Engineer: The binder covers two proline-rich loops and a short helical stretch on an antibiotic biosynthesis monooxygenase from Actinomycetes.

The target sequence is: MIARVAVWEPMPDDDRDWVLEAAAGVPGVHGAYHLVDPATGNGLSIAFFEDETAASAAREAIMERAKEIGWHDVPHPGPSSETKYQVMRRT

The starting minibinder, 75 residues long, is: GEIEKIKKIIKYLVENADSEEKREALKQFLDVVEKLEKLGGLTKAMVLYYAKRWLKPQNPGAYEDFMKLIEKAEQ

How do they meet?

Analyst: The binder's second helix lies along target residues Gly70 to Pro75. Its third helix covers target Glu9, Met11, Pro12, Asp14 and Pro75 to Pro77. The structures are modeled, and every statement about binding is a prediction drawn from a computed interface score, not a measurement.

Engineer: What happens with Val32Ile and Lys52Ser in the binder?

Analyst: Predicted binding is stronger, and this design becomes the template. Ile32, in the second helix, rests on target Pro75 as valine does, with an extra carbon to offer the ring. Lys52, in the third, only grazes target Glu9, and serine makes no lasting contact. Neither change can be credited alone.

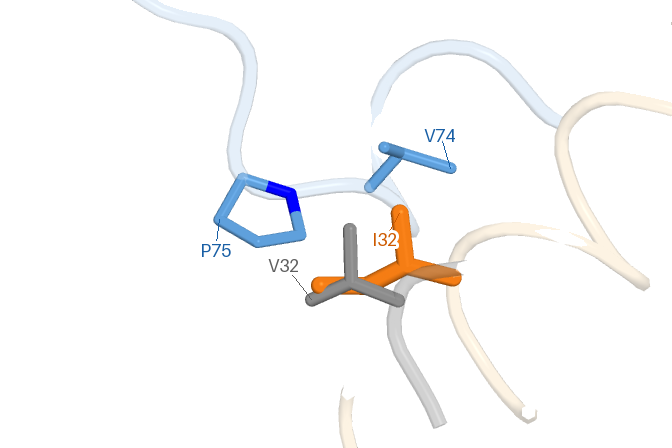
Val32Ile is shown by target Val74 and Pro75, with the old side chain gray, the new one orange and target residues blue. Each close-up shows one of several predicted models, with close polar atoms joined by dashes; the text follows the consensus of the predictions, so the two can differ.

Engineer: What about Ala45Trp in the third helix?

Analyst: It is predicted to be very harmful. Ala45 sits against target Pro12, and with tryptophan the binder has no reliable placement. There is probably no room for so large a ring.

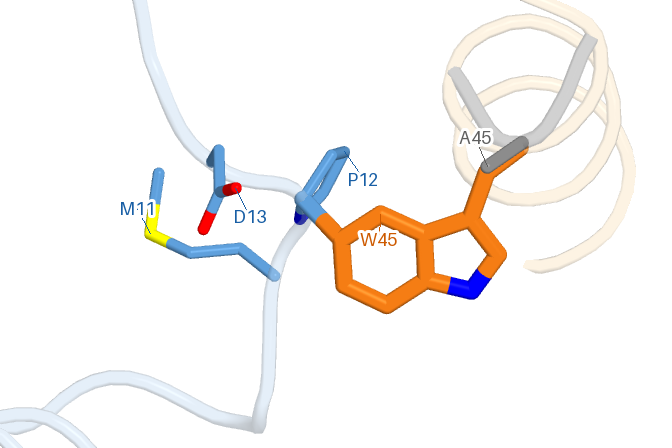
Ala45Trp is shown with target Met11, Pro12 and Asp13.

Engineer: And Ala45Gly?

Analyst: Predicted binding is far weaker, again without a trustworthy pose. Glycine removes the methyl group touching target Pro12 and tends to loosen helices. The site seems to suit a side chain that is small but present, so Ala45 stays.

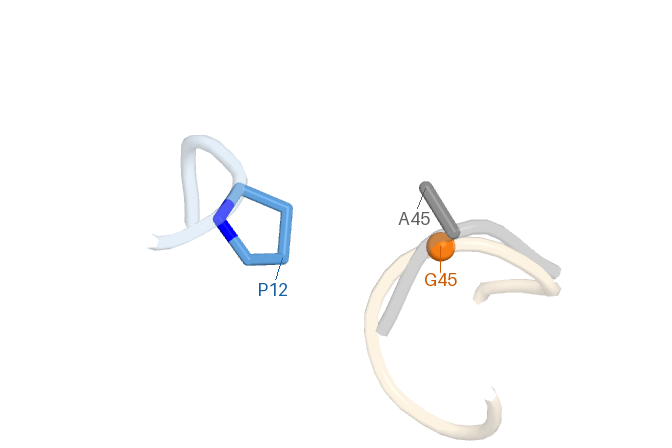
Ala45Gly is shown beside target Pro12.

Engineer: How does the neighboring Met46Ile fare?

Analyst: It is inferior by the score. Isoleucine still meets target Pro12 and Asp14, and binder Tyr50 gains target Val74. However, binder Lys35, Leu39 and Ala45 lose target Val74, Gly70 and Pro12, respectively. Branching close to the backbone may shift how the helices sit.

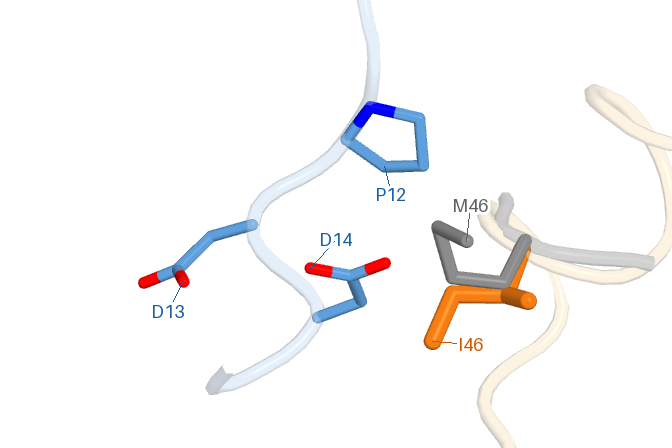
Met46Ile is shown with target Pro12, Asp13 and Asp14.

Engineer: Suppose we pair Leu39Met with Tyr50Trp?

Analyst: The pair is predicted to weaken binding greatly, and no dependable pose emerges. In the template, Leu39 touches target Gly70 and Trp71, while Tyr50 lies against target His76 and Pro77 and hydrogen-bonds to the histidine. Tryptophan is bulkier and lacks the hydroxyl, but either change could be responsible.

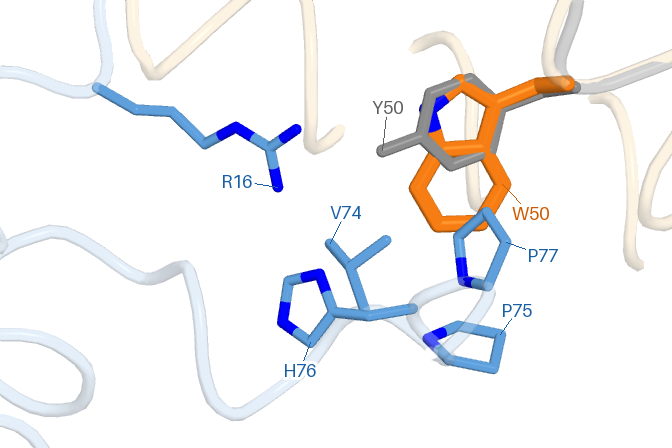
Tyr50Trp is shown with target Arg16 and Val74 through Pro77.

Engineer: What does Met46Leu do alone?

Analyst: It is predicted to be harmful on this template. Leucine keeps target Pro12 and Asp14. Binder Leu39 trades target Gly70 for Ile69, Tyr50 gains Val74 and Pro75, and Arg53 loses Pro77. These mixed shifts give no clear explanation.

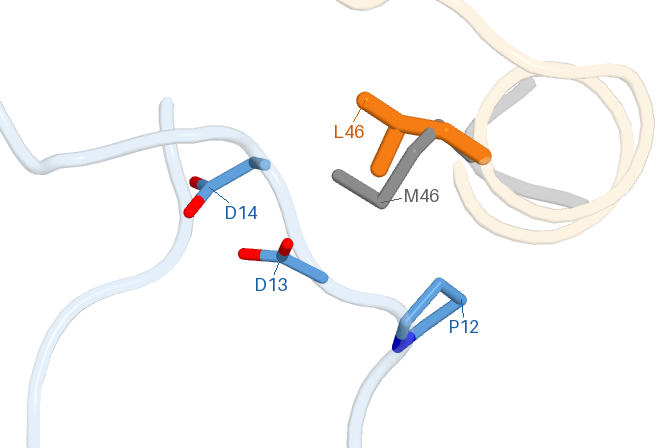
Met46Leu is shown near target Pro12, Asp13 and Asp14.

Engineer: And Met46Leu together with Tyr49Trp?

Analyst: This design also has weaker predicted binding than the template. Leu46 keeps methionine's partners. Trp49 covers target Met11, Pro12 and Pro77 as tyrosine does, and adds a hydrogen bond to the backbone of Pro10. That bond is not enough to make the pair worth keeping.

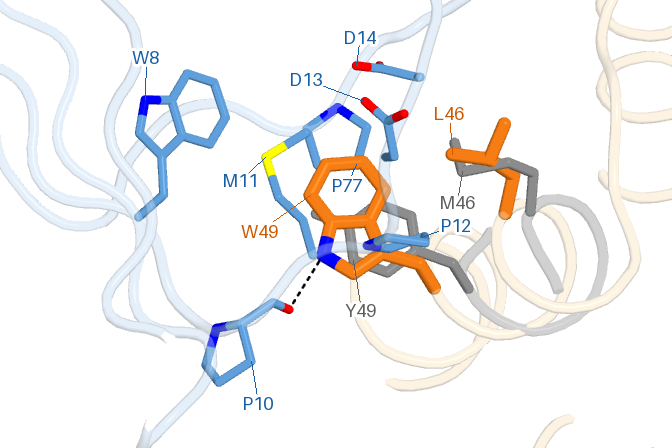
Tyr49Trp and Met46Leu are shown with target Trp8, Pro10 through Asp14, and Pro77.

Engineer: Where do Leu39Ile and Tyr49Glu lead?

Analyst: To much weaker predicted binding, with no settled pose. Glutamate replaces the ring lying on target Met11, Pro12 and Pro77 with a negative charge, plausibly a poor match for nonpolar residues in an acidic neighborhood. Isoleucine also reshapes the side chain facing target Trp71, so the cause is uncertain.

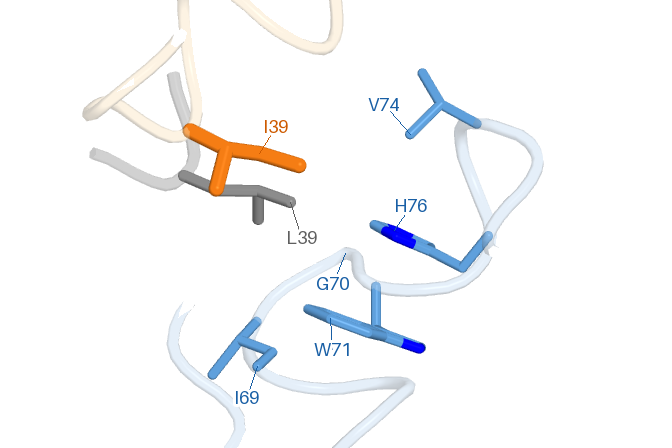
Leu39Ile is shown with target Ile69, Gly70, Trp71, Val74 and His76.

Engineer: What about returning to valine with Ile32Val, alongside Leu39Met?

Analyst: That design is far inferior by the score. Val32 still touches target Pro75, and Met39 keeps Trp71 but loses Gly70. Leucine's shape may suit this end of the second helix, although no design alters position 39 alone.

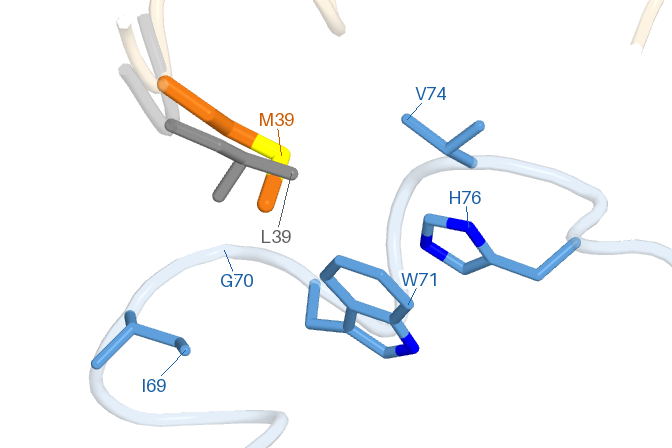
Leu39Met is shown among target Ile69, Gly70, Trp71, Val74 and His76.

Engineer: How does Glu34Lys with Met46Ile compare?

Analyst: It is predicted to weaken binding. Position 34, in the second helix, has no persistent target contact with either charge. Ile46 keeps target Pro12 and Asp14, but binder Lys35, Leu39 and Ala45 lose the same contacts as with Met46Ile alone, which points toward the isoleucine.

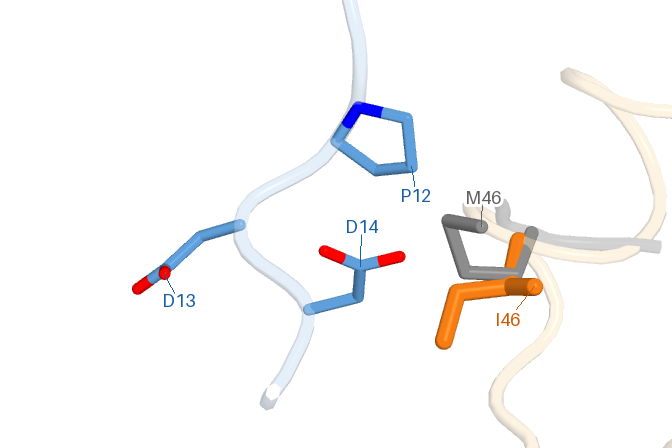
Met46Ile is shown beside target Pro12, Asp13 and Asp14.

Engineer: And Lys35Arg with Leu36Gln, both in the second helix?

Analyst: Together they are predicted to be very harmful, leaving the binder's position uncertain. In the template, Lys35 lies along target Asp73 and Val74, and Leu36 presses on Val74. Arginine keeps the charge, whereas glutamine brings a polar amide to a nonpolar contact. That may be the greater cost, but the two are not separated.

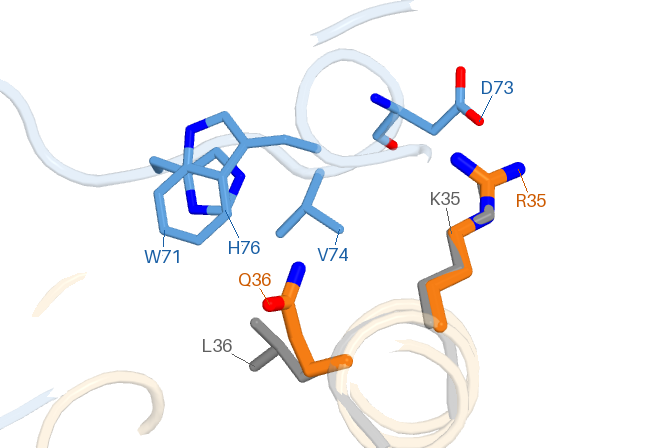
Leu36Gln and Lys35Arg are overlaid on the template's pose, near target Trp71, Asp73, Val74 and His76.

Engineer: What comes of Met46Arg and Tyr50Ile?

Analyst: Predicted binding is much weaker, and the model finds no convincing arrangement. Arginine might seem suited to target Asp14, but position 46 also faces the nonpolar Pro12. Isoleucine cannot supply Tyr50's hydrogen bond to target His76 or its ring against Pro77. Either could matter.

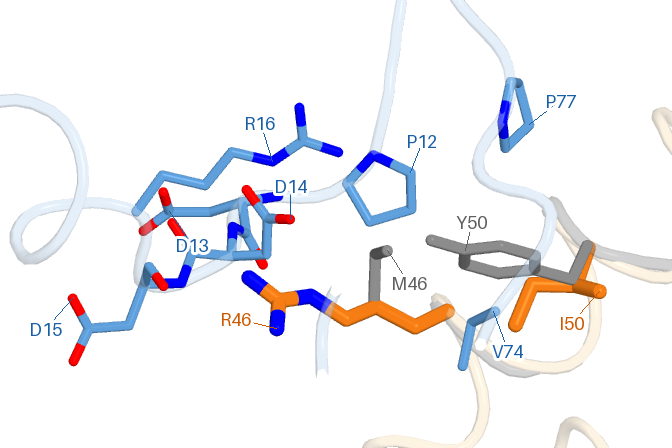
Met46Arg and Tyr50Ile are overlaid on the template's pose, with target Pro12 through Arg16, Val74 and Pro77.

Engineer: How about Leu36Phe with Trp54Gln?

Analyst: They are predicted to weaken binding sharply, with no credible pose. Phenylalanine may crowd target Val74, where Leu36 sits, while glutamine removes the third-helix ring resting on target Pro75. The template keeps both original residues.

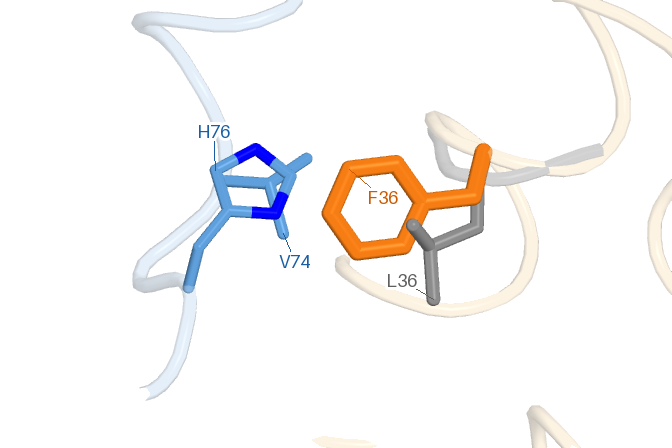
Leu36Phe is overlaid on the template's pose, beside target Val74 and His76.

Engineer: What does Arg53Trp do in the third helix?

Analyst: It is predicted to strengthen binding greatly, and this design becomes the template. Arginine forms a salt bridge with target Glu9 and touches Pro77. Tryptophan gives up the bridge and spreads across Pro75, His76 and Pro77. Binder Tyr50 gains a hydrogen bond to the Pro75 backbone, while Leu39 loses target Gly70. Aromatic rings stack well on prolines, which probably outweighs a charge pair competing with water.

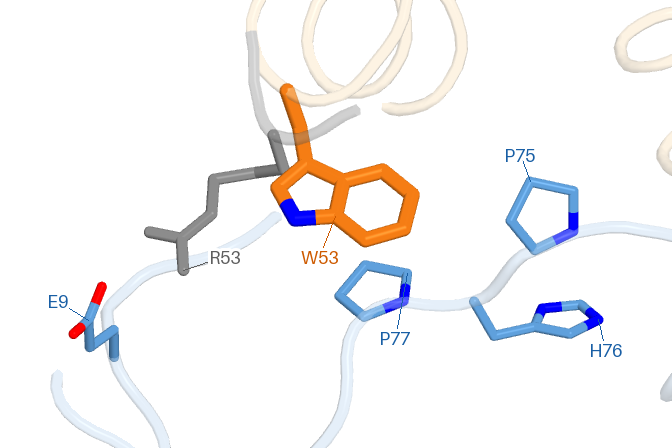
Arg53Trp is shown with target Glu9, Pro75, His76 and Pro77.

Engineer: What about Lys35Asn and Gly40Leu on that template?

Analyst: The design is inferior by the score. The shorter Asn35 keeps target Val74 but loses Asp73. Gly40, in the loop between the two contacting helices, only brushes target Asp15, whereas leucine reaches Asp14 and Trp71. Losing a positive charge or stiffening the loop might offset those added contacts.

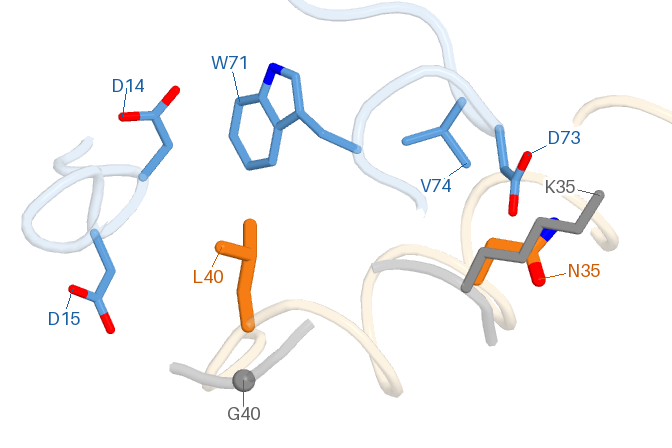
Lys35Asn and Gly40Leu are shown with target Asp14, Asp15, Trp71, Asp73 and Val74.

Engineer: And Gly40Ser with Met46Leu?

Analyst: The pair is predicted to be helpful, and both changes enter the template. Ser40 settles against target Asp15, a reasonable neighbor for a small polar group. Leu46 keeps target Pro12 and Asp14, while binder Lys35 loses Asp73. Met46Leu alone is unfavorable on the earlier template, so either serine supplies the gain or leucine fits better with Ser40 or Trp53 present.

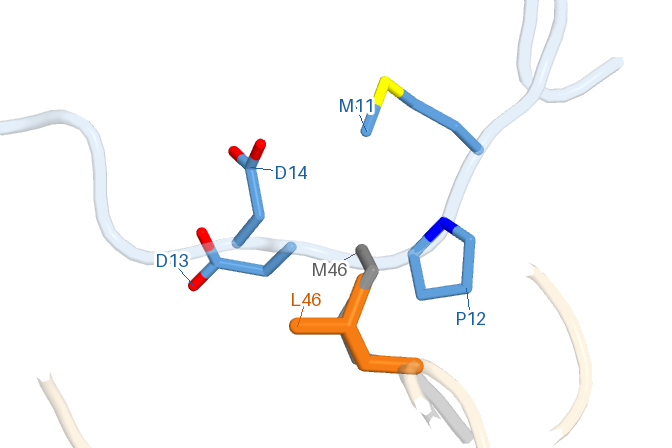
Met46Leu is shown with target Met11, Pro12, Asp13 and Asp14.

Engineer: What happens with Lys35Arg and the reversal Leu46Met?

Analyst: Predicted binding is weaker, so the template stands. Arg35 touches target Val74 as lysine does, Met46 keeps Pro12 and Asp14, and binder Ile32 gains Val74. The contacts do not account for the decline, and neither change is isolated.

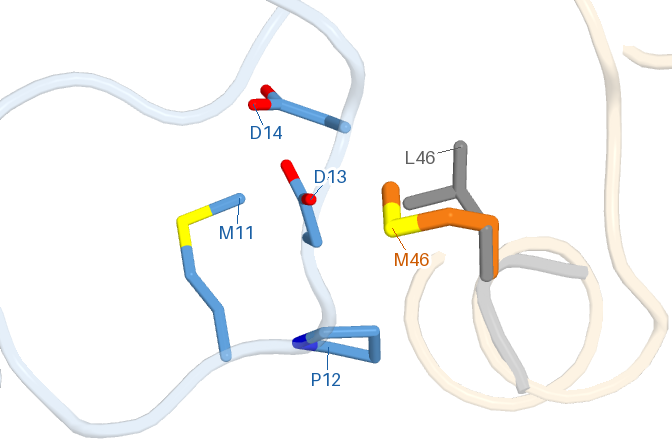
Leu46Met is shown by target Met11, Pro12, Asp13 and Asp14.

Engineer: Which design is best overall?

Analyst: The one carrying Val32Ile, Gly40Ser, Met46Leu, Lys52Ser and Arg53Trp. Its predicted binding is far stronger than that of the start, and its interface is modeled with confidence.

Its sequence is: GEIEKIKKIIKYLVENADSEEKREALKQFLDIVEKLEKLSGLTKALVLYYASWWLKPQNPGAYEDFMKLIEKAEQ

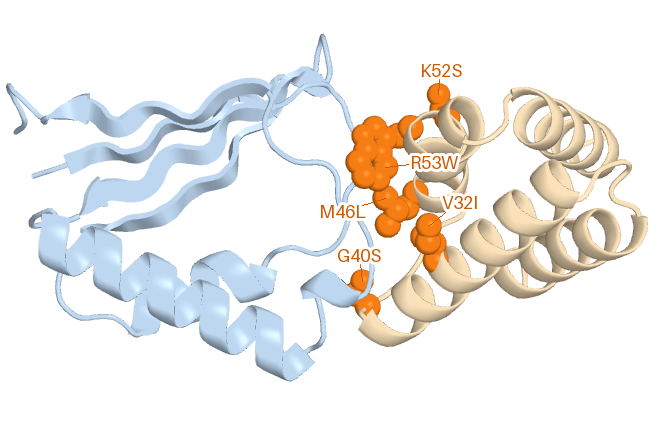
The final complex is shown with the target pale blue, the binder pale orange and side chains that differ from the start as orange spheres.

Engineer: So what does this target want from a binder?

Analyst: The predictions favor aromatic rings over its prolines. Binder Tyr49 covers target Met11, Pro12 and Pro77, and Trp54 covers Pro75. Tyr50 lies on Pro75 and Pro77, hydrogen-bonding to His76 and the Pro75 backbone. Trp53, across Pro75 to Pro77, is the clearest single gain and is preferred to a salt bridge with Glu9.

Around those rings, they favor aliphatic side chains: binder Ile32 on target Pro75, Leu36 and the stem of Lys35 on Val74, and Leu39 on Ile69 and Trp71. Position 45 needs alanine's small methyl against Pro12. Leu46, on Pro12 and Asp14, is favored in combination with a small polar Ser40 beside Asp15.

The predictions argue against tryptophan or glycine at binder position 45 and isoleucine at 46. Less certainly, because those changes come in pairs, they discourage replacing Leu39 or Tyr50, adding bulk at 36, and putting polar or charged groups at 36, 46, 49 or 54, where the binder meets the target's valine and prolines.